The target is a bacterial YjbQ family protein.

Target sequence: MLKRIPIQTTRREEARDITDEVQGAVAESGTREGFVIIYIPHDAAAVSIHRALGEANAPKLDQILDAVNPDRETPEYTKAAFVAPTEVGVVEHGRMVLGDDQRVYFYEFDGPQERAVYVYVGT

Starting minibinder: SLEEEYRKVLKQFVKETREERRKTPKKVKEAMEKADKSGDDEELLEVIAEARERSAKRLQKLIDFVENN

Computed backbone of the complex, before any changes:
Amino acid sequence: MLKRIPIQTTRREEARDITDEVQGAVAESGTREGFVIIYIPHDAAAVSIHRALGEANAPKLDQILDAVNPDRETPEYTKAAFVAPTEVGVVEHGRMVLGDDQRVYFYEFDGPQERAVYVYVGT
Amino acid sequence: SLEEEYRKVLKQFVKETREERRKTPKKVKEAMEKADKSGDDEELLEVIAEARERSAKRLQKLIDFVENN
Repeated sequence: MLKRIPIQTTRREEARDITDEVQGAVAESGTREGFVIIYIPHDAAAVSIHRALGEANAPKLDQILDAVNPDRETPEYTKAAFVAPTEVGVVEHGRMVLGDDQRVYFYEFDGPQERAVYVYVGT
Repeated sequence: SLEEEYRKVLKQFVKETREERRKTPKKVKEAMEKADKSGDDEELLEVIAEARERSAKRLQKLIDFVENN
């Protein structure tokens, strides 16, 4: 099953927790045991699984890259290069398996934009 | 200088990543659509695995440079 999740970003850079949307897609698939692929088809956006952020701490890598960035004309592509376009997970008991405090984050580096997140669930 | 070498290596890493991110989406989206229609995701799994392997190798090259310099 394939689901396209539209995301309208509102700032040049933002991190958005999309865990509920991904788990919703997994639940909608009816798949109990299998896998999930999360795919970002945009060169200035990305996906990562990490612990929940109280405030957007995604900019820590951003700040480091700004300080040493040799390509000041396209910093968005440098930042996206260190985050991935794909995440892959296991589905058990009808849910994507995540660690206790892990969430799925969508990252925007060149917003505001209309973005798409593709979620494929298989067996 | 070593700083110039680090900048060059980082620029190459970013360039290769941008090329990957420009070229790969069409193939992945087509494979996803085929898998959704047919129920056979073998090609999709191969496409994703190959893309992730390319990214891992590219990142490993950067790590190797940092560790050796």

All structures and binding outcomes here come from computer modelling, not from measurement.

## Round 1: Positions 10 and 21

Problem: What do Leu10Val and Arg21Leu do in the binder's first helix?

Solution: The pair underperforms the starting design in silico. Arg21 hydrogen-bonds to the target backbone at His42, Ala45 and Ala80, which leucine's hydrocarbon side chain cannot do. The shorter Val10 still meets target Pro70 but no longer reaches Phe82. Either loss could matter.

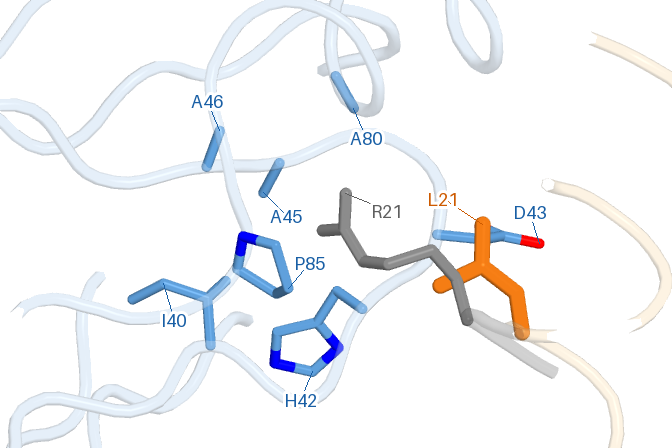
Arg21Leu near target His42, Asp43, Ala45 and Ala80, with the old side chain gray, the new one orange and target residues blue. The close-ups each come from a single predicted structure, whose polar contacts are dashed; the discussion ignores those that don't recur across predictions.

## Round 2: Positions 7, 21, 41 and 48

Problem: How do Arg7Met, Arg21Asn, Asp41Thr and Ile48Glu fare across the two helices?

Solution: They bring a large predicted loss, and the binder cannot be placed reliably. Asparagine is probably too short for Arg21's backbone bonds, and Glu48 puts charge where isoleucine lay against target Ile37. Asp41's hydrogen bond to target Tyr120 is also at stake.

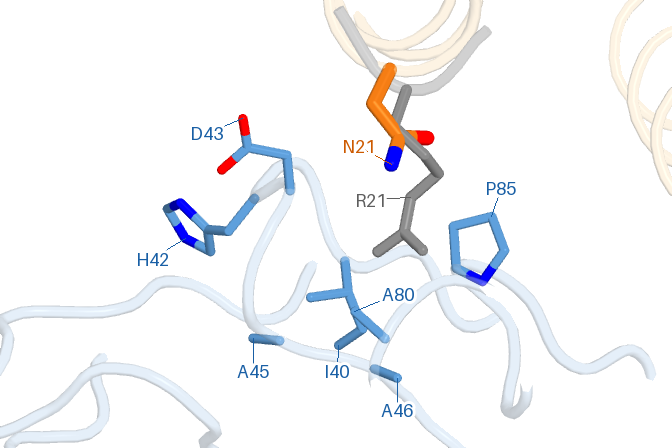
Arg21Asn with target His42, Asp43, Ala45 and Ala80.

## Round 3: Positions 21 and 41

Problem: What happens when Arg21Glu and Asp41Arg reverse a charge on each helix?

Solution: The variant is predicted to bind far worse, with no dependable model of the complex. Glutamate cannot donate hydrogen bonds to backbone carbonyls and may be repelled by target Asp43. Arginine might also fit poorly in Asp41's place beside target Phe35 and Tyr120.

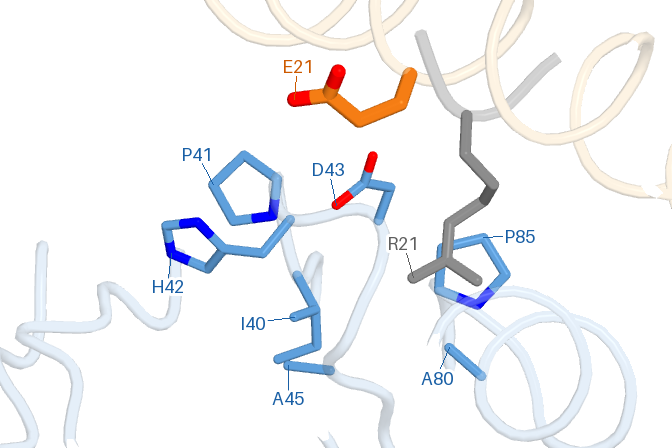
Arg21Glu with target His42, Asp43, Ala45 and Ala80.

## Round 4: Position 55

Problem: What does Ser55Trp do in the second helix?

Solution: It outperforms the starting design by a wide margin in silico and becomes the incumbent. Serine makes no lasting target contact, whereas tryptophan hydrogen-bonds to the backbone of target Ala81, presumably thanks to its reach and its ring NH. Binder Arg18 also gains a salt bridge to target Asp43 and a hydrogen bond to Tyr77, although Arg21 gives up its bonds to His42 and Ala45.

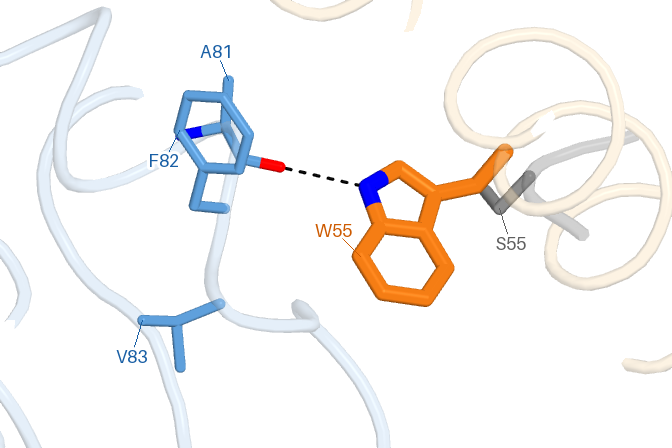
Ser55Trp with target Ala81, Phe82 and Val83.

## Round 5: Position 55

Problem: How does the smaller ring of Trp55His compare?

Solution: The two are about level by the score, and Trp55 stays. Histidine keeps the hydrogen bond to the backbone of target Ala81, suggesting that a donor in the right place matters more than ring size.

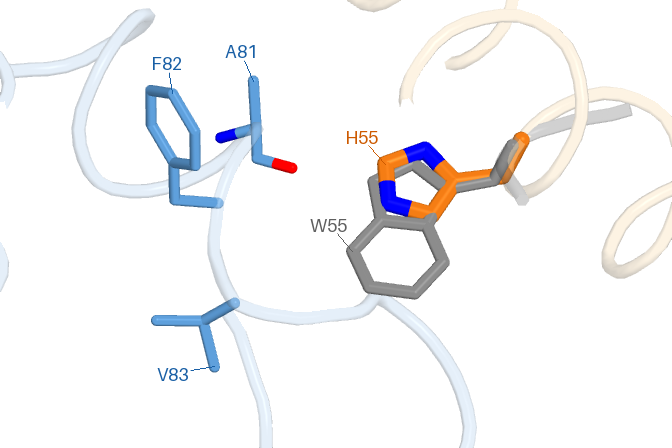
Trp55His with target Ala81, Phe82 and Val83.

## Round 6: Positions 13, 21, 29 and 41

Problem: What comes of Phe13Leu, Arg21Phe and Lys29Leu in the first helix, with Asp41Leu in the second?

Solution: The set is predicted to impair binding. Phe21 rests against the target's Pro41–Asp43 loop but lacks arginine's backbone bonds. Leu41 loses the hydrogen bond to target Tyr120, Leu13 loses touch with Phe82, and Leu29 stays against Tyr118. Greasy contact apparently does not make up for what is lost.

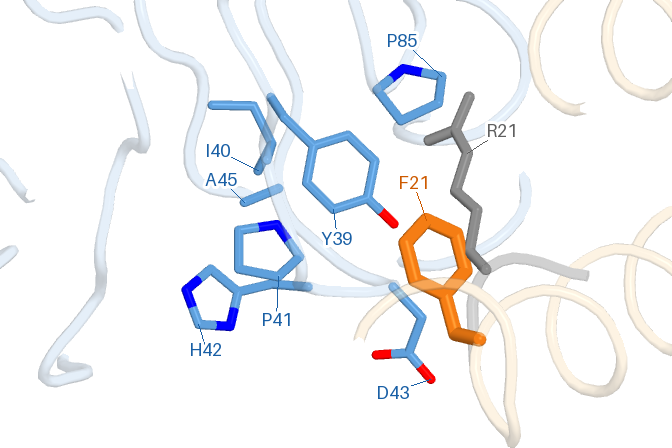
Arg21Phe with target Pro41, His42, Asp43 and Pro85.

## Round 7: Positions 18 and 52

Problem: What if Arg18Trp and Arg52Glu replace an arginine on each helix?

Solution: The result is far inferior by the score. Trp18 still touches target Tyr77 but gives up the hydrogen bond to it and the salt bridge to Asp43. Glu52 only grazes target Thr86, where arginine bonded to both backbone and side chain. The pairing leaves each mutation's share unclear.

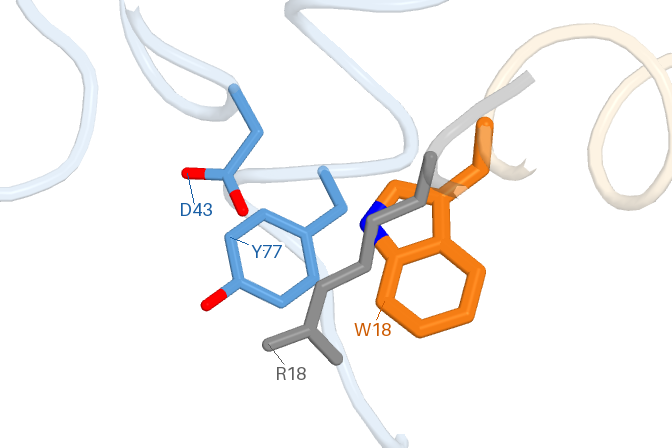
Arg18Trp with target Asp43 and Tyr77.

## Round 8: Positions 7, 13, 21 and 44

Problem: How does the binder respond to Arg7Gln, Phe13Met and Arg21Gln, plus Leu44Asp in the second helix?

Solution: It underperforms badly in silico, and its position on the target becomes uncertain. Asp44 brings charge to a hydrophobic contact with target Ile37 and Tyr120, a plausible penalty. The glutamines cannot reproduce Arg7's salt bridge to target Asp71 or Arg21's reach, and Met13 removes a ring from beside Phe82.

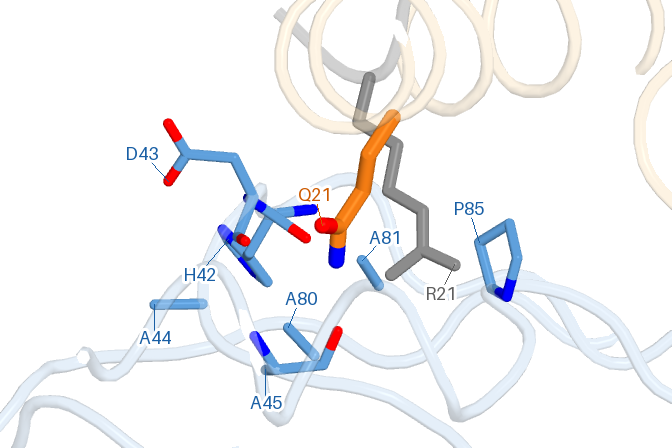
Arg21Gln, with the variant laid onto the earlier design's pose, near target His42, Asp43 and Ala80.

## Round 9: Positions 41 and 46

Problem: What is the effect of Asp41Asn and Glu46Lys in the second helix?

Solution: Together they are predicted to improve binding, and both enter the incumbent. Asn41 keeps aspartate's contacts with target Phe35 and Tyr120, hydrogen bond included, while position 46 has no steady target contact in either form. Nearby, new hydrogen bonds join binder Ala35's backbone to target Tyr120 and binder Asp36 to the backbone of target Met1. Less negative charge may suit this acidic target, but neither mutation is tested alone.

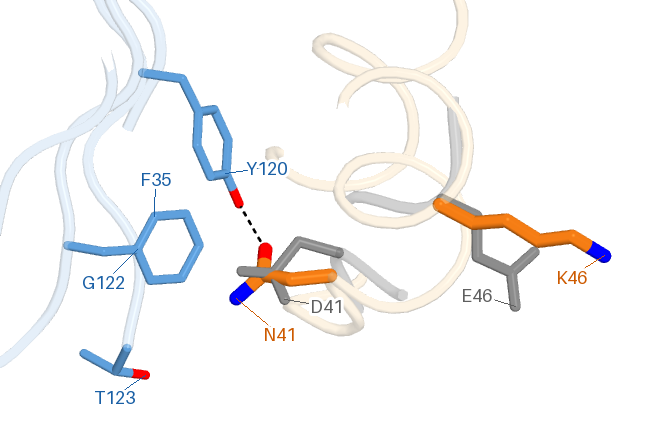
Asp41Asn and Glu46Lys with target Phe35 and Tyr120.

## Round 10: Positions 14, 17, 44 and 52

Problem: How do Val14Tyr, Thr17Tyr, Leu44Trp and Arg52Asn work out, two on each helix?

Solution: The predicted loss is large, and no trustworthy binding arrangement emerges. Val14 sits against target Tyr77 and Thr78, Thr17 against Ala81, and Leu44 against Ile37 and Tyr120, so big rings could crowd any of these sites. Asn52 is probably too short to keep arginine's bonds to target Thr86.

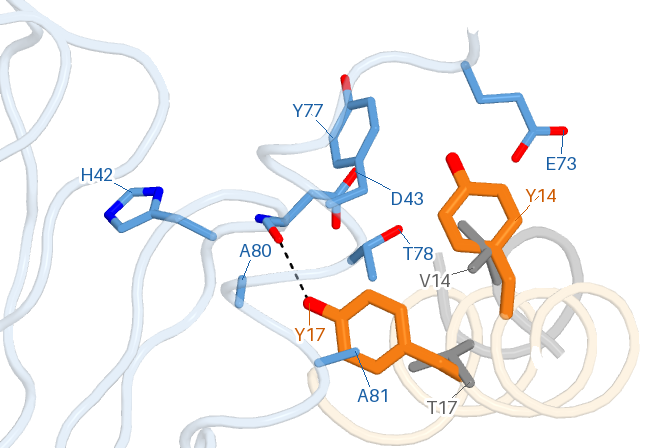
Val14Tyr and Thr17Tyr with target Tyr77, Thr78 and Ala81.

## Round 11: Positions 17, 22, 29 and 36

Problem: What do Thr17Asp, Arg22Gln, Lys29Ile and Asp36Gln do along the first helix?

Solution: This variant is superior by the score, and all four mutations carry forward. Asp17 stays against target Ala81, Ile29 offers Tyr118 a hydrophobic partner, and Gln22 largely withdraws from Asp43. Gln36 keeps the backbone bond to target Leu2 but drops the one to Met1. Binder Arg21 regains its bonds to target His42 and Ala45 while releasing Val83. That shift may help, though the contacts single out no mutation.

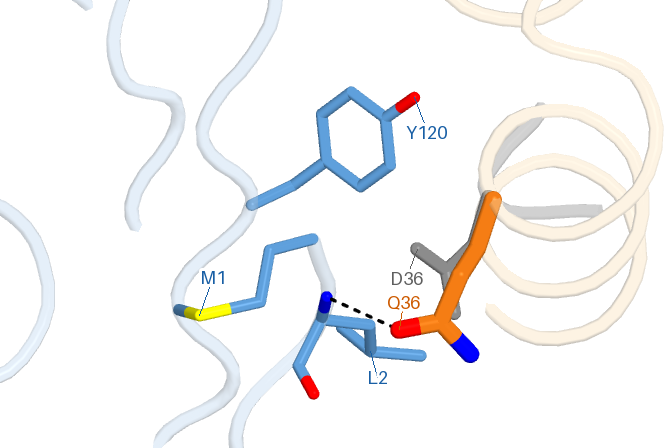
Asp36Gln with target Met1, Leu2 and Tyr120.

## Round 12: Positions 14, 33, 35 and 36

Problem: What follows from Val14Leu, Glu33Asp, Ala35Glu and Gln36Ala on that same helix?

Solution: The binder is predicted to bind much worse. Ala36 is too short to hold target Met1 and Leu2, Asp33 loses a faint contact with Leu2, and Leu14 no longer meets Tyr77. Glu35 hydrogen-bonds to target Tyr120, but binder Met32 slips off Ile37 and Tyr39. The damage may be spread over several sites.

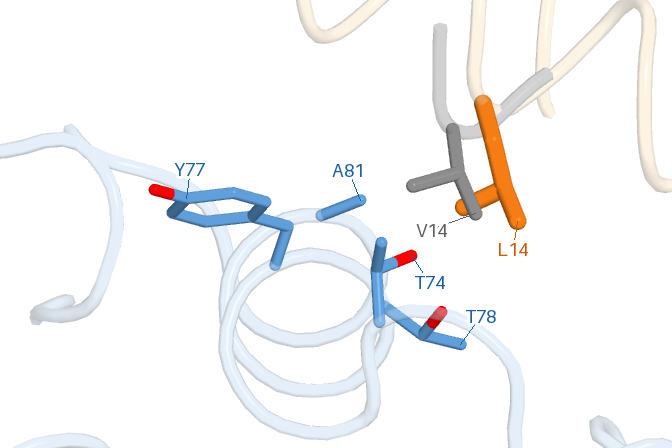
Val14Leu with target Tyr77, Thr78 and Ala81.

## Round 13: Position 18

Problem: What does Arg18Phe do by itself?

Solution: It roughly matches the incumbent in silico, and Arg18 is retained. Phenylalanine lies against target Asp43 and Tyr77 without the salt bridge or hydrogen bond, so those links appear replaceable. By inference, round 7's loss owes more to Arg52Glu or to tryptophan's extra bulk.

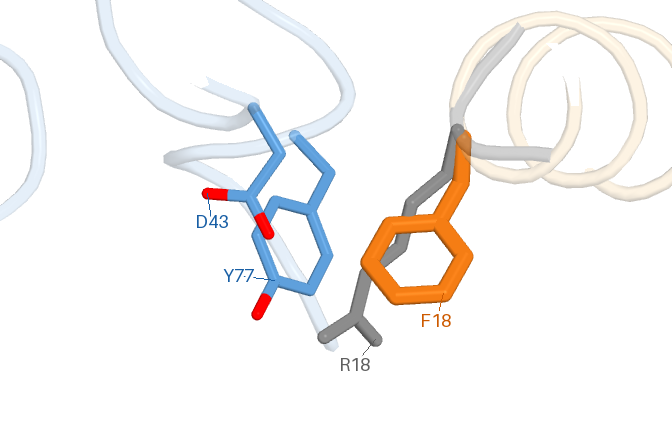
Arg18Phe with target Asp43 and Tyr77.

## Round 14: Positions 7, 11, 13 and 14

Problem: How do Arg7Ala, Lys11Gln, Phe13Ala and Val14Asn fare early in the first helix?

Solution: They are predicted to impair binding severely. Ala7 forfeits the salt bridge to target Asp71, Gln11 loses a marginal contact with Glu73, and Ala13 reaches neither Ala81 nor Phe82. Asn14 gains a hydrogen bond to target Thr78 but leaves Tyr77. That bond seems a poor exchange for the lost hydrophobic cover and charge pairing.

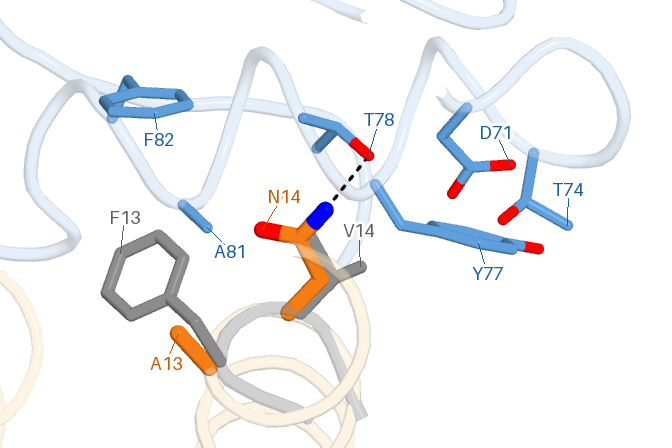
Val14Asn and Phe13Ala with target Tyr77, Thr78, Ala81 and Phe82.

## Round 15: Position 21

Problem: What does Arg21Pro do in the middle of the first helix?

Solution: This single mutation causes a large predicted loss. Proline makes no stable target contact, so the backbone bonds to target His42, Ala45 and Ala80 vanish, along with contacts to Asp43 and Pro85. The result fits an anchoring role for Arg21, although proline may also distort the helix.

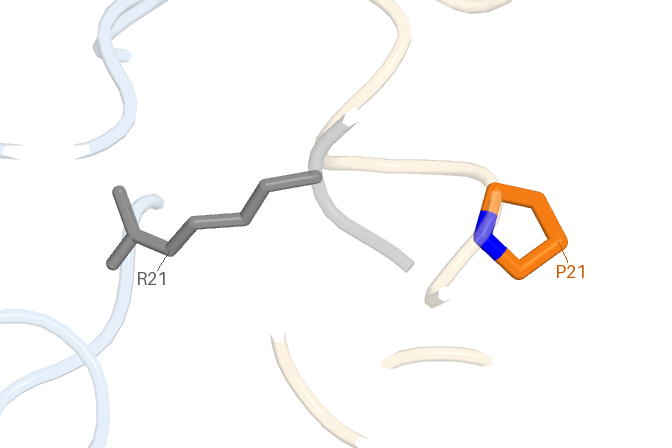
Arg21Pro, with the old binder laid onto the new pose and no target residue close enough to draw.

## Round 16: Positions 36 and 41

Problem: What happens with Gln36Leu and Asn41Tyr, near the turn between the helices?

Solution: The pair is far inferior to the incumbent by the score. Leu36 touches target Met1 but loses Leu2 and its backbone hydrogen bond. Tyr41 stays beside target Phe35 and Tyr120, yet its hydrogen bond moves from Tyr120 to the backbone of Thr123. The original polar links may both be valuable.

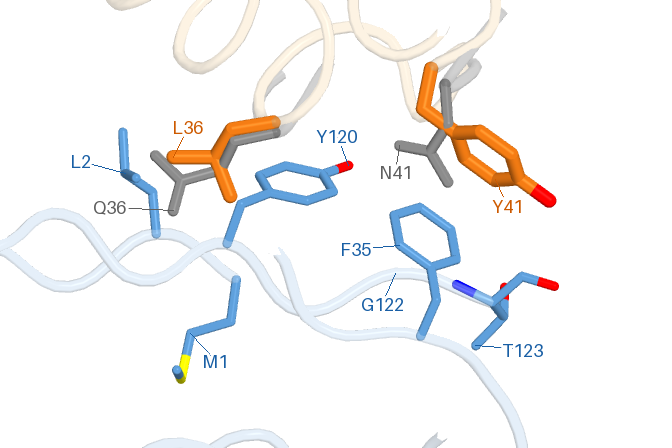
Asn41Tyr and Gln36Leu with target Met1, Leu2, Phe35, Tyr120 and Thr123.

## Round 17: Position 36

Problem: What does Gln36Asp, a return to the starting residue, change?

Solution: Predicted binding is essentially unchanged, and Gln36 remains. Aspartate also touches target Met1 and Leu2 and hydrogen-bonds to the Leu2 backbone. Either polar side chain seems to serve, so round 11's gain probably comes from its other mutations.

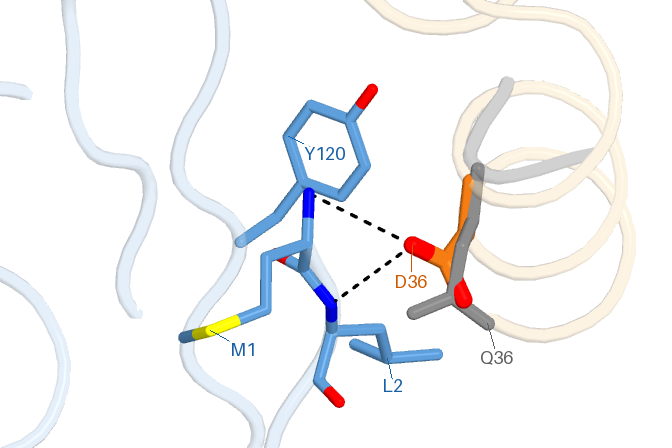
Gln36Asp with target Met1, Leu2 and Tyr120.

## Round 18: Position 14

Problem: How does Val14Phe sit in the first helix?

Solution: It underperforms the incumbent by a long way in silico. The ring reaches target Asn69, Ala81 and Phe82 and keeps Thr78, but leaves Tyr77. Elsewhere, binder Tyr6 loses its bond to the backbone of target Val68, Trp55 leaves Ala84, and Leu59 leaves Phe82. The extra bulk appears to displace neighbouring contacts.

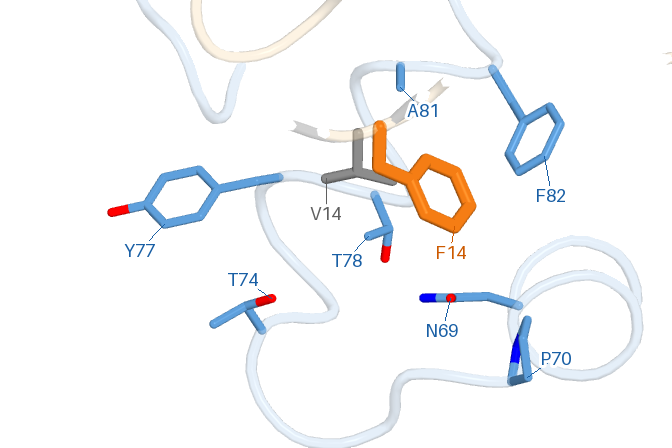
Val14Phe with target Asn69, Tyr77, Thr78, Ala81 and Phe82.

## What the predictions favor

The best design comes from round 11 and carries Thr17Asp, Arg22Gln, Lys29Ile, Asp36Gln, Asp41Asn, Glu46Lys and Ser55Trp. It is predicted to bind far better than the start, with a confidently modelled interface.

Final minibinder: SLEEEYRKVLKQFVKEDREERQKTPKKVIEAMEKAQKSGDNEELLKVIAEARERWAKRLQKLIDFVENN

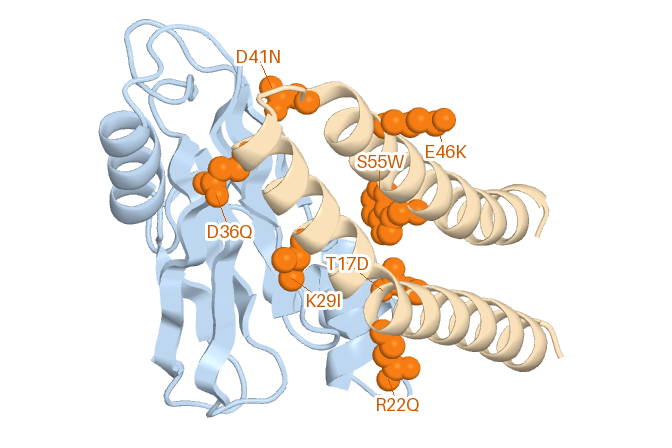
The final complex, with the target pale blue, the binder pale orange and side chains that differ from the start as orange spheres.

The predictions favor a binder that hydrogen-bonds to the target's backbone. The clearest case is a ring donor at binder position 55, tryptophan or histidine, reaching target Ala81. Arg21, bonding to target His42, Ala45 and Ala80, also looks central, since every variant replacing it does worse. Evidence from combined mutations supports keeping Arg52 for target Thr86, glutamine or aspartate at 36 for Leu2, and a compact polar residue such as Asn41 for Tyr120.

Around these links, the models favor hydrophobic side chains of fitting size: binder Leu10 and Phe13 against target Phe82, Val14 against Tyr77 and Thr78, and Leu44 and Ile48 against Ile37. Position 18 accepts arginine or phenylalanine. The predictions argue against bulk at 14 and proline at 21 and, less directly, against acids at 21, 44, 48 or 52 and purely hydrophobic residues at 36 or 41.